Researcher: A helical glutamate, flanked by nonpolar side chains, sits in the middle of this site on UPF0102 protein SAMN05421580_107168 from Paracoccaceae. A 93-residue minibinder lays its first helix across it.

The target is: MGNDRRSTRGRMAHHAGLAAEAQVAQHYERAGFSILATRWRGQYGGEIDLIISRDGVVVFVEVKHSATHASAAEHLLPKQLNRIALSAEEFVAARPELAATDMRLDLALVDQRGVIEIVENAHIFG

The starting binder is: SKEDEEEENMLIFLMIHRKTAKVAKQVRKNVAKARKEGKVKAGGKEYTIEELEKILKSAESEFEKIKANLKKLSQAELEAKLEKVQKTLKALQ

Structure prediction before any mutation:
Amino acid sequence: MGNDRRSTRGRMAHHAGLAAEAQVAQHYERAGFSILATRWRGQYGGEIDLIISRDGVVVFVEVKHSATHASAAEHLLPKQLNRIALSAEEFVAARPELAATDMRLDLALVDQRGVIEIVENAHIFG
Amino acid sequence: SKEDEEEENMLIFLMIHRKTAKVAKQVRKNVAKARKEGKVKAGGKEYTIEELEKILKSAESEFEKIKANLKKLSQAELEAKLEKVQKTLKALQ
Repeated sequence: MGNDRRSTRGRMAHHAGLAAEAQVAQHYERAGFSILATRWRGQYGGEIDLIISRDGVVVFVEVKHSATHASAAEHLLPKQLNRIALSAEEFVAARPELAATDMRLDLALVDQRGVIEIVENAHIFG
Repeated sequence: SKEDEEEENMLIFLMIHRKTAKVAKQVRKNVAKARKEGKVKAGGKEYTIEELEKILKSAESEFEKIKANLKKLSQAELEAKLEKVQKTLKALQ
């Protein structure tokens, strides 16, 4: 309760991010994807916001939320991408049923109105 | 930094291991079929089931050795070791 303005802003930003992730998950579910995991982190890599699948493809989704889609896209850093890729490889490595599955990373951009724009294949798994 | 290098090496290892797992999966399907027929064609050569199982086990053992020593390997050393294992499995295609 006795948090200052910075602590309150942190909690509100966290809740806004959770709402954006839930909206993106519903967006993909309407497109026929199944949710495999949310906010998943491997032993070595970074946190992946959403992991989904459809028709032999596993999609790792990074959700960026900001005032505009352009502002959201500016927050994706190369090091963050490498850490997400590492966790994505860990996810698949732990699951023998996914050994031959194609992998894709999508960037879901959510503006302040909640409008979602998907950039498919925002990173190429080597 | 050293931590960045270790993360990069782990990423490289997992990527290459995953790519070879696709080849290994196909070979194991062929092995399962061959248990009815006795021989398996792979990469333009015929193998016994025992030969292919030994090759696959040896490759996986080598991946485990590489993984256990990731912290001790430079990226160049890692890539060289992974390339040798990849060549072994590629020969079965």

How are its mutants judged?

Modeller: Each is compared with the parent, the best design so far. All structures and outcomes are computed, and none is measured experimentally.

Researcher: Binder E7 forms a salt bridge with target R83 and touches L86, while M15 rests on target E89. What do E7P and M15K do?

Modeller: The mutant is predicted to bind worse. P7 and E6 now touch target Y44 and K15 stays on E89, but the R83 bridge goes, as does binder D4's bridge to target K79. Proline may distort the helix.

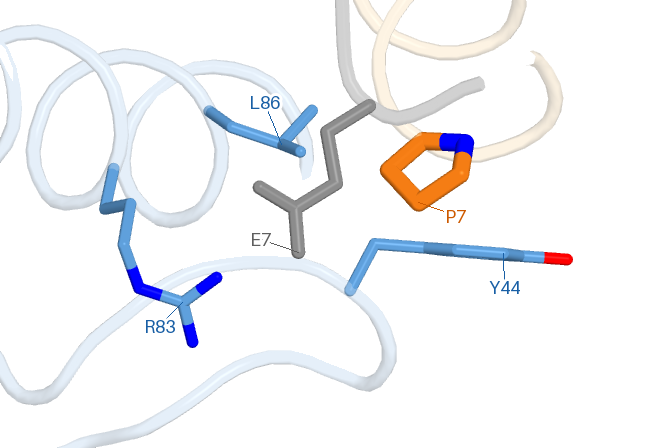
E7P near target Y44, R83 and L86, with the old side chain gray, the new orange and target residues blue. The close-ups each come from a single predicted structure, whose polar contacts are dashed; the discussion ignores those that don't recur across predictions.

Researcher: Binder R18 pairs with target E89 and lies against M103, and K19 touches target G126. What about R18K with K19A?

Modeller: Predicted affinity decreases sharply, and no reliable binding pose emerges. Lysine keeps the charge but may lack arginine's reach and hydrogen-bonding geometry, though K19A could contribute.

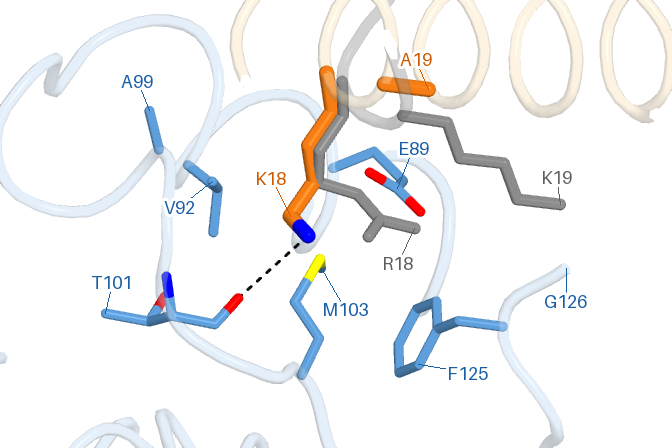
R18K and K19A near target E89, M103 and G126.

Researcher: And M15K with K19N, changing the residues against target E89 and G126?

Modeller: That is predicted to be deleterious. K15 still meets E89, N19 only grazes G126, and binder K22 loses its salt bridge to target D102. Lysine at 15 forms no bridge to E89, so proximity to an acid apparently isn't enough.

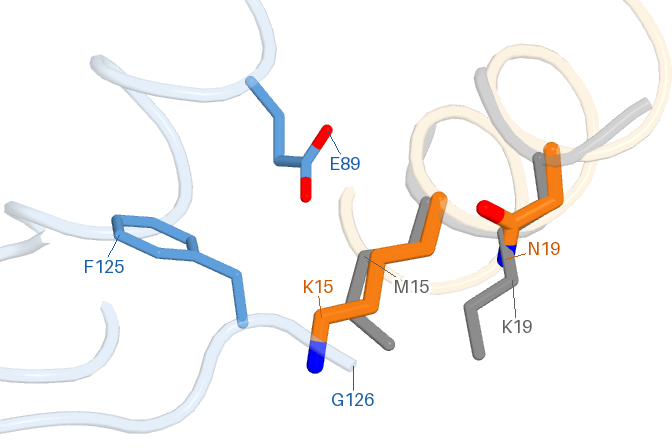
M15K and K19N near target E89, F125 and G126.

Researcher: Binder L11 covers target A85 and L86. What if L11D accompanies R18M, which replaces the partner of target E89?

Modeller: The mutant is predicted to bind far worse and cannot be placed with confidence. Putting a charge against a nonpolar patch and removing a salt bridge could both be costly.

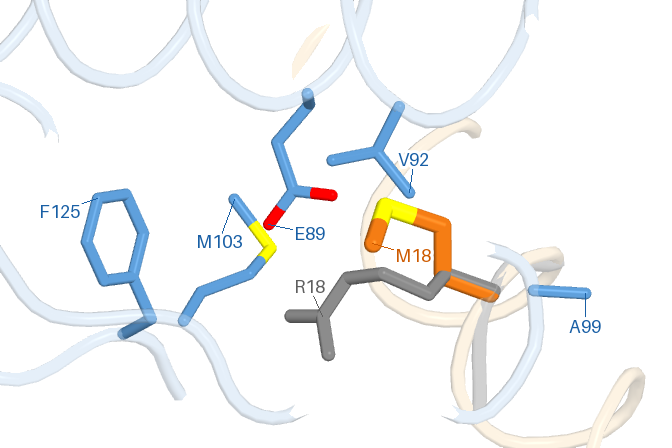
R18M overlaid on the parent's pose, near target E89, V92 and M103.

Researcher: Binder A21 just brushes target A99. How does A21L fare with R18W, at the E89 bridge?

Modeller: There is a large decrease in predicted affinity, with no dependable pose. Tryptophan is bulky and uncharged, so it probably cannot stand in for arginine.

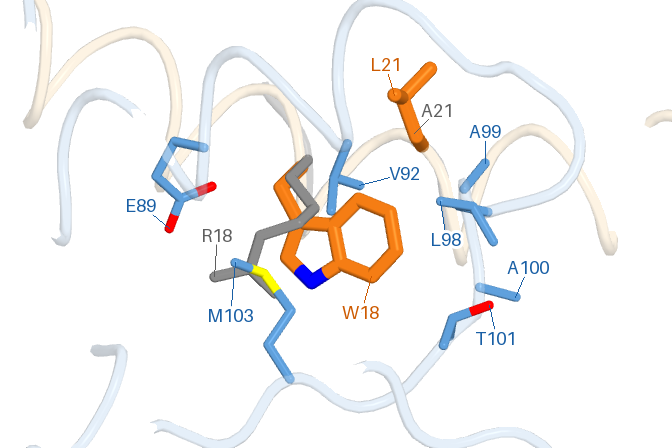
R18W and A21L overlaid on the parent's pose, near target E89, A99 and M103.

Researcher: Binder E8 grazes target N82, and H17 has no lasting target contact. What about E8M with H17R?

Modeller: Predicted affinity increases, and this becomes the parent. M8 still only grazes N82, and R17 has no stable partner. Elsewhere, R18 gains a hydrogen bond to the backbone of target T101, A21 settles on target A100, and M15 leaves target E89. The benefit may be indirect, and neither mutation can be credited alone.

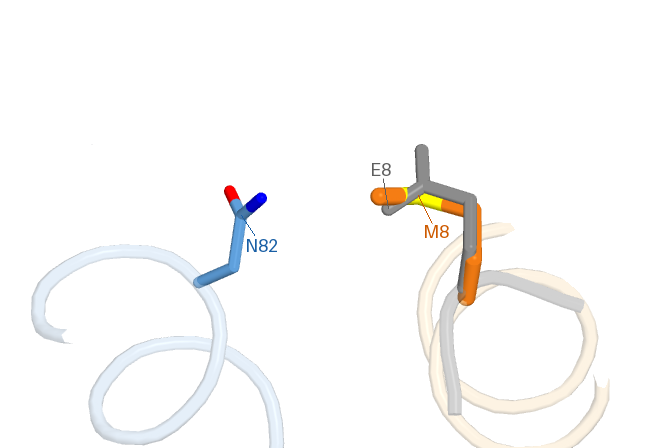
E8M beside target N82.

Researcher: In this parent, E7 meets target R83 and L86, and A21 meets target A100. What follows from E7P with A21K?

Modeller: They are predicted to be strongly deleterious. P7 loses the bridge and scarcely reaches L86, while K21 only skims target A99 and A100. Proline may strain the helix, and a charge probably suits those alanines poorly.

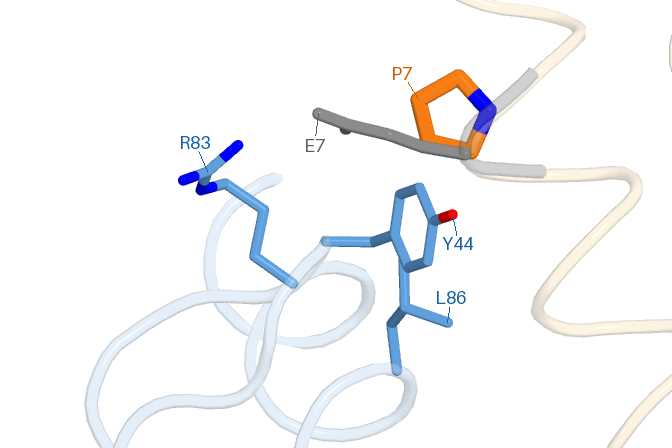
E7P near target Y44, R83 and L86.

Researcher: Binder M15 now lies on target G126, and R18 engages target E89, T101 and M103. What about M15E with R18M?

Modeller: Predicted affinity decreases greatly, leaving the pose uncertain. Methionine cannot reproduce arginine's polar bonds, and E15 may repel the now unpaired E89.

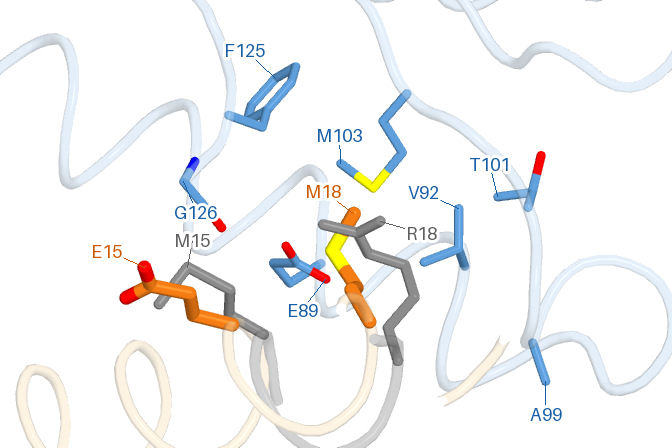
R18M and M15E overlaid on the parent's pose, near target E89, T101 and G126.

Researcher: Binder K22 lies along target A100 and pairs with D102. Suppose K22I comes with R18F, opposite target E89?

Modeller: That mutant is predicted to bind much worse, without a trustworthy pose. Both replacements are nonpolar, which likely leaves the target's acids without partners.

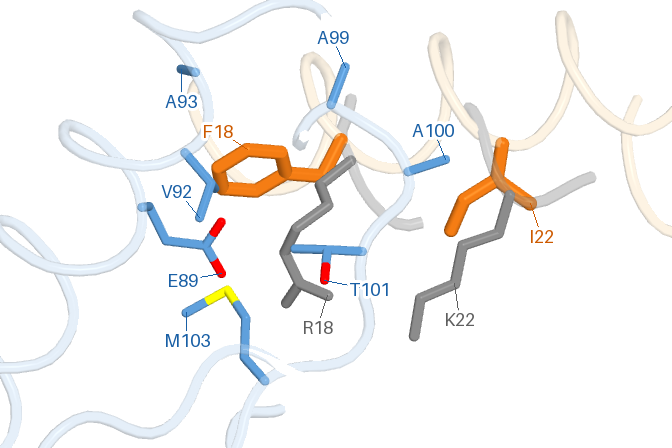
R18F and K22I overlaid on the parent's pose, near target E89, A100 and M103.

Researcher: And R18M with K22N, at those same salt bridges?

Modeller: This pair is also predicted to be highly deleterious, and its placement is unresolved. Asparagine is polar but short and neutral, so probably neither bridge is replaced.

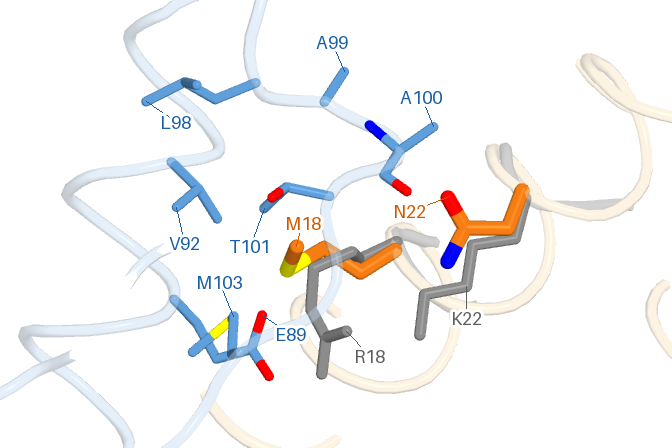
R18M and K22N overlaid on the parent's pose, near target E89, A100 and T101.

Researcher: Binder L14 sits against target E89 and E90, and M15 against target G126. What do L14N and M15H do?

Modeller: Predicted affinity decreases steeply, and no convincing complex forms. Leucine can cover the carbon stems of glutamates, which the polar asparagine probably does poorly. Histidine may add its own cost.

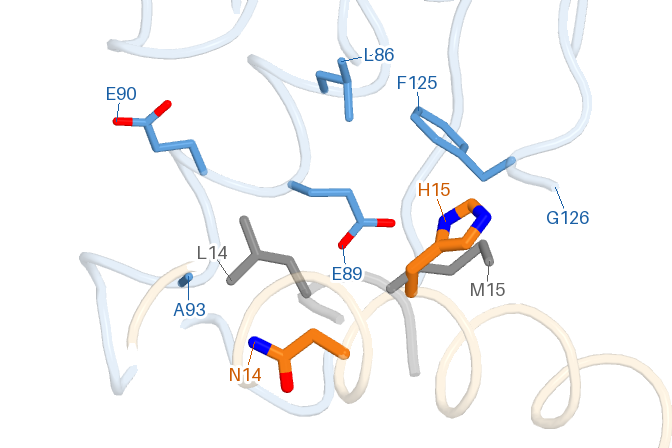
M15H and L14N near target E89, E90 and G126.

Researcher: What about E7G, removing the side chain on target R83 and L86, with A21L, beside target A100?

Modeller: Together they are predicted to be neutral, so the parent stays. G7 loses the bridge and hardly meets L86, while L21 rests on target A99 and R18 gains contact with A100. Either the R83 bridge matters little or the added packing offsets its loss.

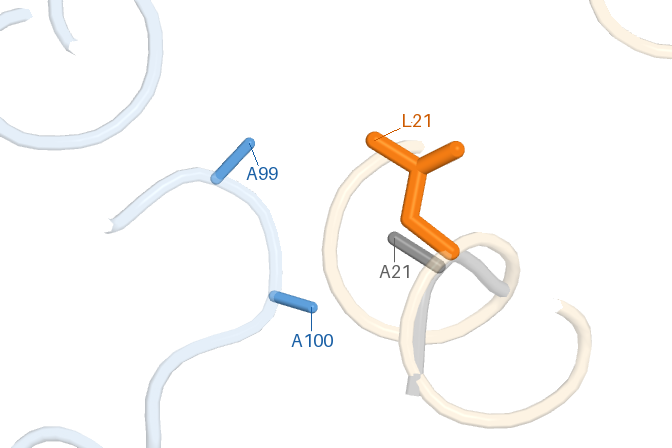
A21L beside target A99 and A100.

Researcher: How about E7Y and R18L, replacing the partners of target R83 and E89?

Modeller: The mutant is predicted to bind far worse, with no settled orientation. Leucine can neither pair with E89 nor donate a side-chain hydrogen bond to target T101, a plausible cause, though tyrosine's share is unknown.

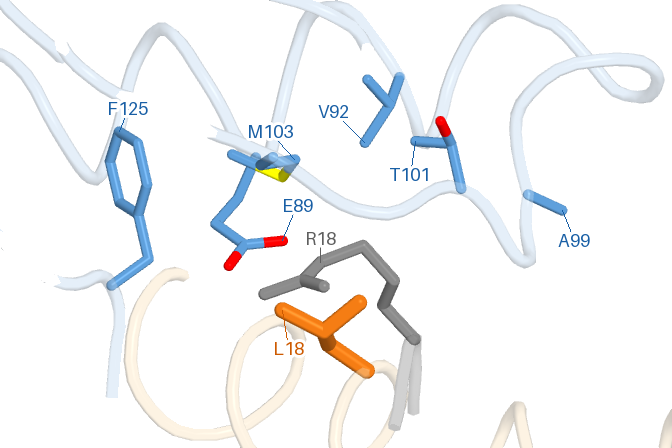
R18L overlaid on the parent's pose, near target E89, T101 and M103.

Researcher: And L14Y with M15Y, where the parent touches target E89, E90 and G126?

Modeller: A large decrease in predicted affinity follows, and the pose is unreliable. Adjacent aromatic rings may be too bulky for the helix to seat closely.

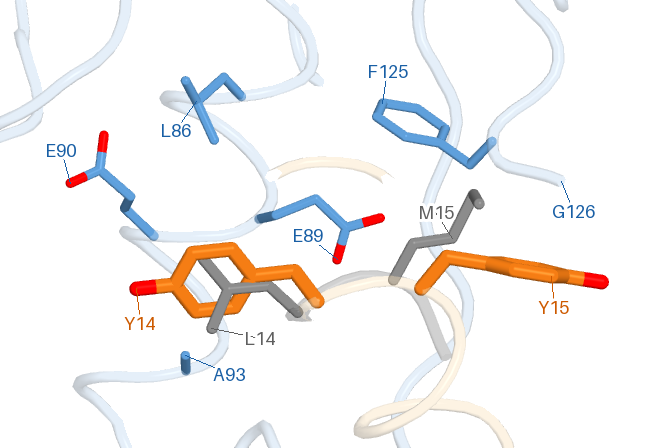
L14Y and M15Y near target E89, E90 and G126.

Researcher: Binder K19 now hydrogen-bonds to the backbone of target G126, while E53, in the binder's second helix, makes no regular target contact. What about K19M with E53L?

Modeller: The pair is predicted to be beneficial and is carried forward. M19 only brushes G126, and L53 stays off the interface. However, M15 regains target E89, A21 adds target A99, and binder K25 reaches target A100. Giving up the hydrogen bond may let the helix settle differently, or L53 may act through the binder's fold.

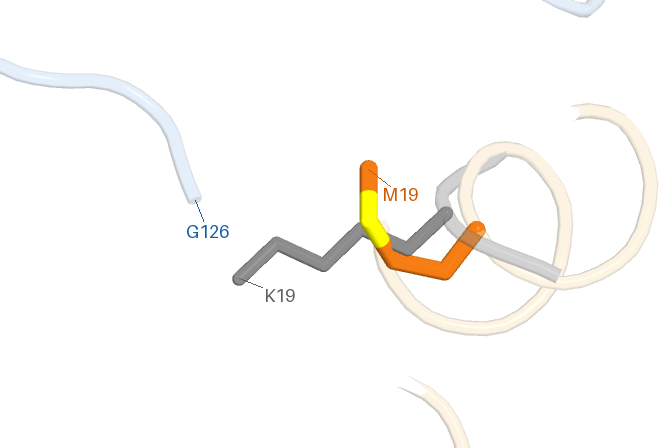
K19M beside target G126.

Researcher: Binder R18 still holds target E89, T101 and M103, and K22 holds target A100 and D102. What do R18F and K22W give?

Modeller: Predicted affinity decreases severely, with no credible pose. Aromatic bulk seems a poor substitute for charge pairing here.

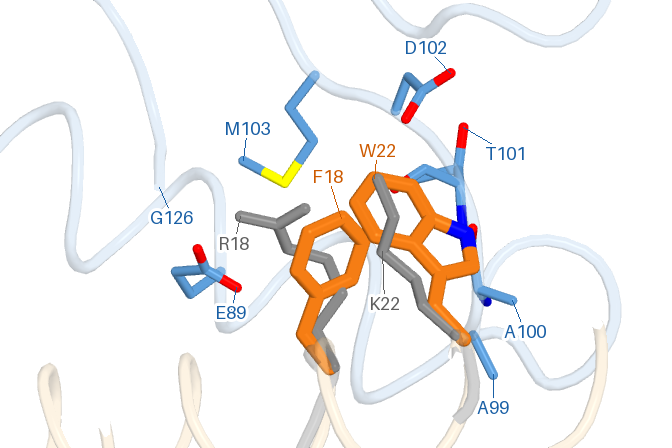
R18F and K22W overlaid on the parent's pose, near target E89, D102 and M103.

Researcher: K67 and N69, in the binder's second helix, have no persistent target contacts. What about K67E with N69D?

Modeller: The mutant is predicted to bind worse. Neither new residue engages the target, so the contacts don't explain it.

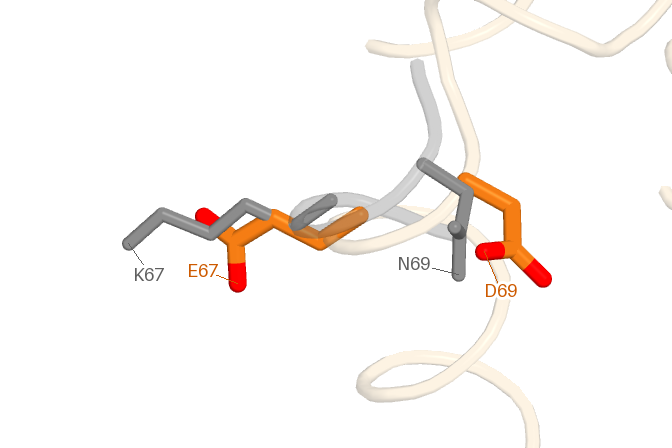
K67E and N69D, with no target residue close enough to draw.

Researcher: Binder M8 skims target N82, and M10 nestles against target Y44 and L86. How do M8I and M10Y fare?

Modeller: They are predicted to be very deleterious, and the binder has no well-defined placement. Tyrosine may not fit where flexible methionine does, and beta-branched isoleucine is somewhat less suited to a helix.

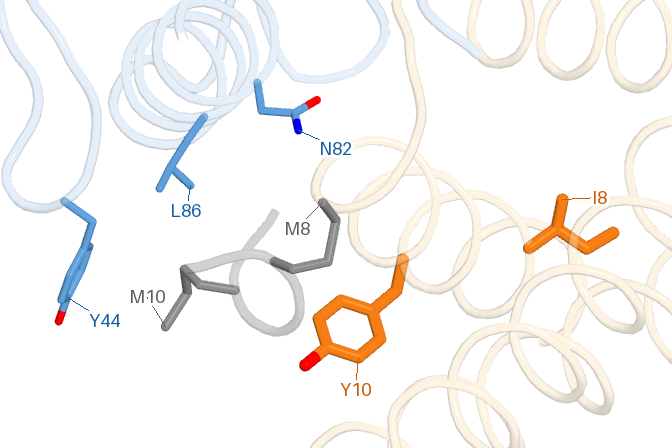
M10Y and M8I overlaid on the parent's pose, near target Y44, N82 and L86.

Researcher: Binder R17 now touches target A93, and L14 remains on target E89 and E90. What about L14K with R17L?

Modeller: This mutant is predicted to bind much worse, and its pose is in doubt. Despite the neighbouring acids, position 14 may need leucine's shape more than a positive charge, although losing R17 could also matter.

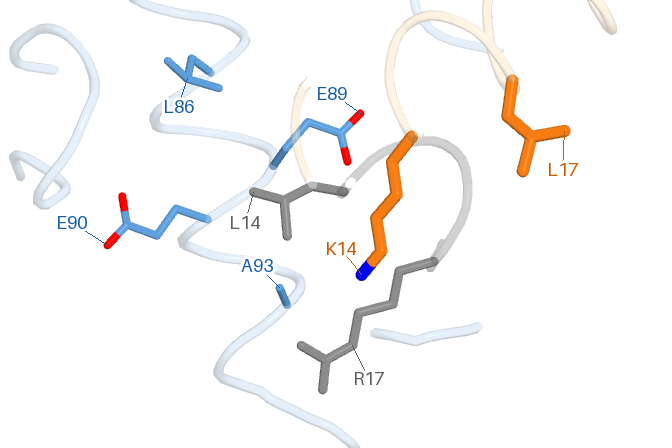
L14K and R17L near target E89, E90 and A93.

Researcher: Which design comes out best overall?

Modeller: The one carrying E8M, H17R, K19M and E53L. It is predicted to bind far better than the start, with a confidently modelled interface.

Its sequence is: SKEDEEEMNMLIFLMIRRMTAKVAKQVRKNVAKARKEGKVKAGGKEYTIEELLKILKSAESEFEKIKANLKKLSQAELEAKLEKVQKTLKALQ

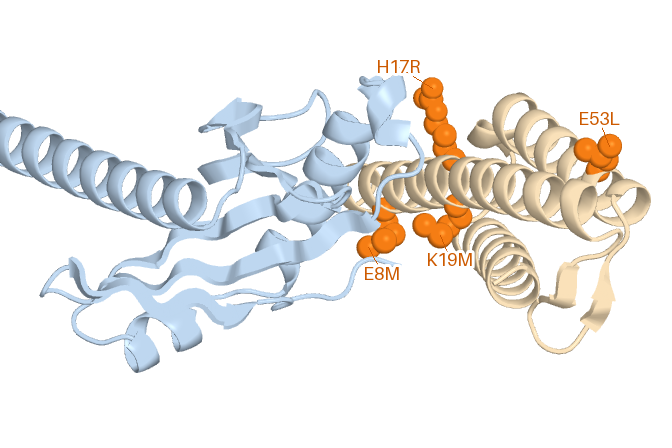
The final complex, with the target pale blue, the binder pale orange and side chains that differ from the start as orange spheres.

Researcher: So what does this target want from a binder?

Modeller: The predictions favor a helix with arginine at 18, pairing with target E89, hydrogen-bonding to the T101 backbone and lying against M103. Every mutant replacing it, even with lysine, is predicted to bind far worse, though each carries a second mutation.

Alongside it, they favor medium-sized nonpolar side chains: M10 on target Y44 and L86, L11 on target A85, L86 and E89, L14 on target E89 and E90, and M15 on target E89 and G126. Complementary charges flank this strip, with binder D4 and E7 meeting target K79 and R83, and binder K22 meeting target D102. Binder R17, A21 and K25 cover the target's alanines at 93, 99 and 100. Positions 7 and 21 have some latitude, accepting glycine and leucine together.

Judging from paired mutations, the things to avoid are proline at 7, polar or aromatic replacements in the nonpolar strip, and loss of the positive charges at 18 and 22. The predicted gains come from changes at or beyond the interface's edge that leave its central residues in place.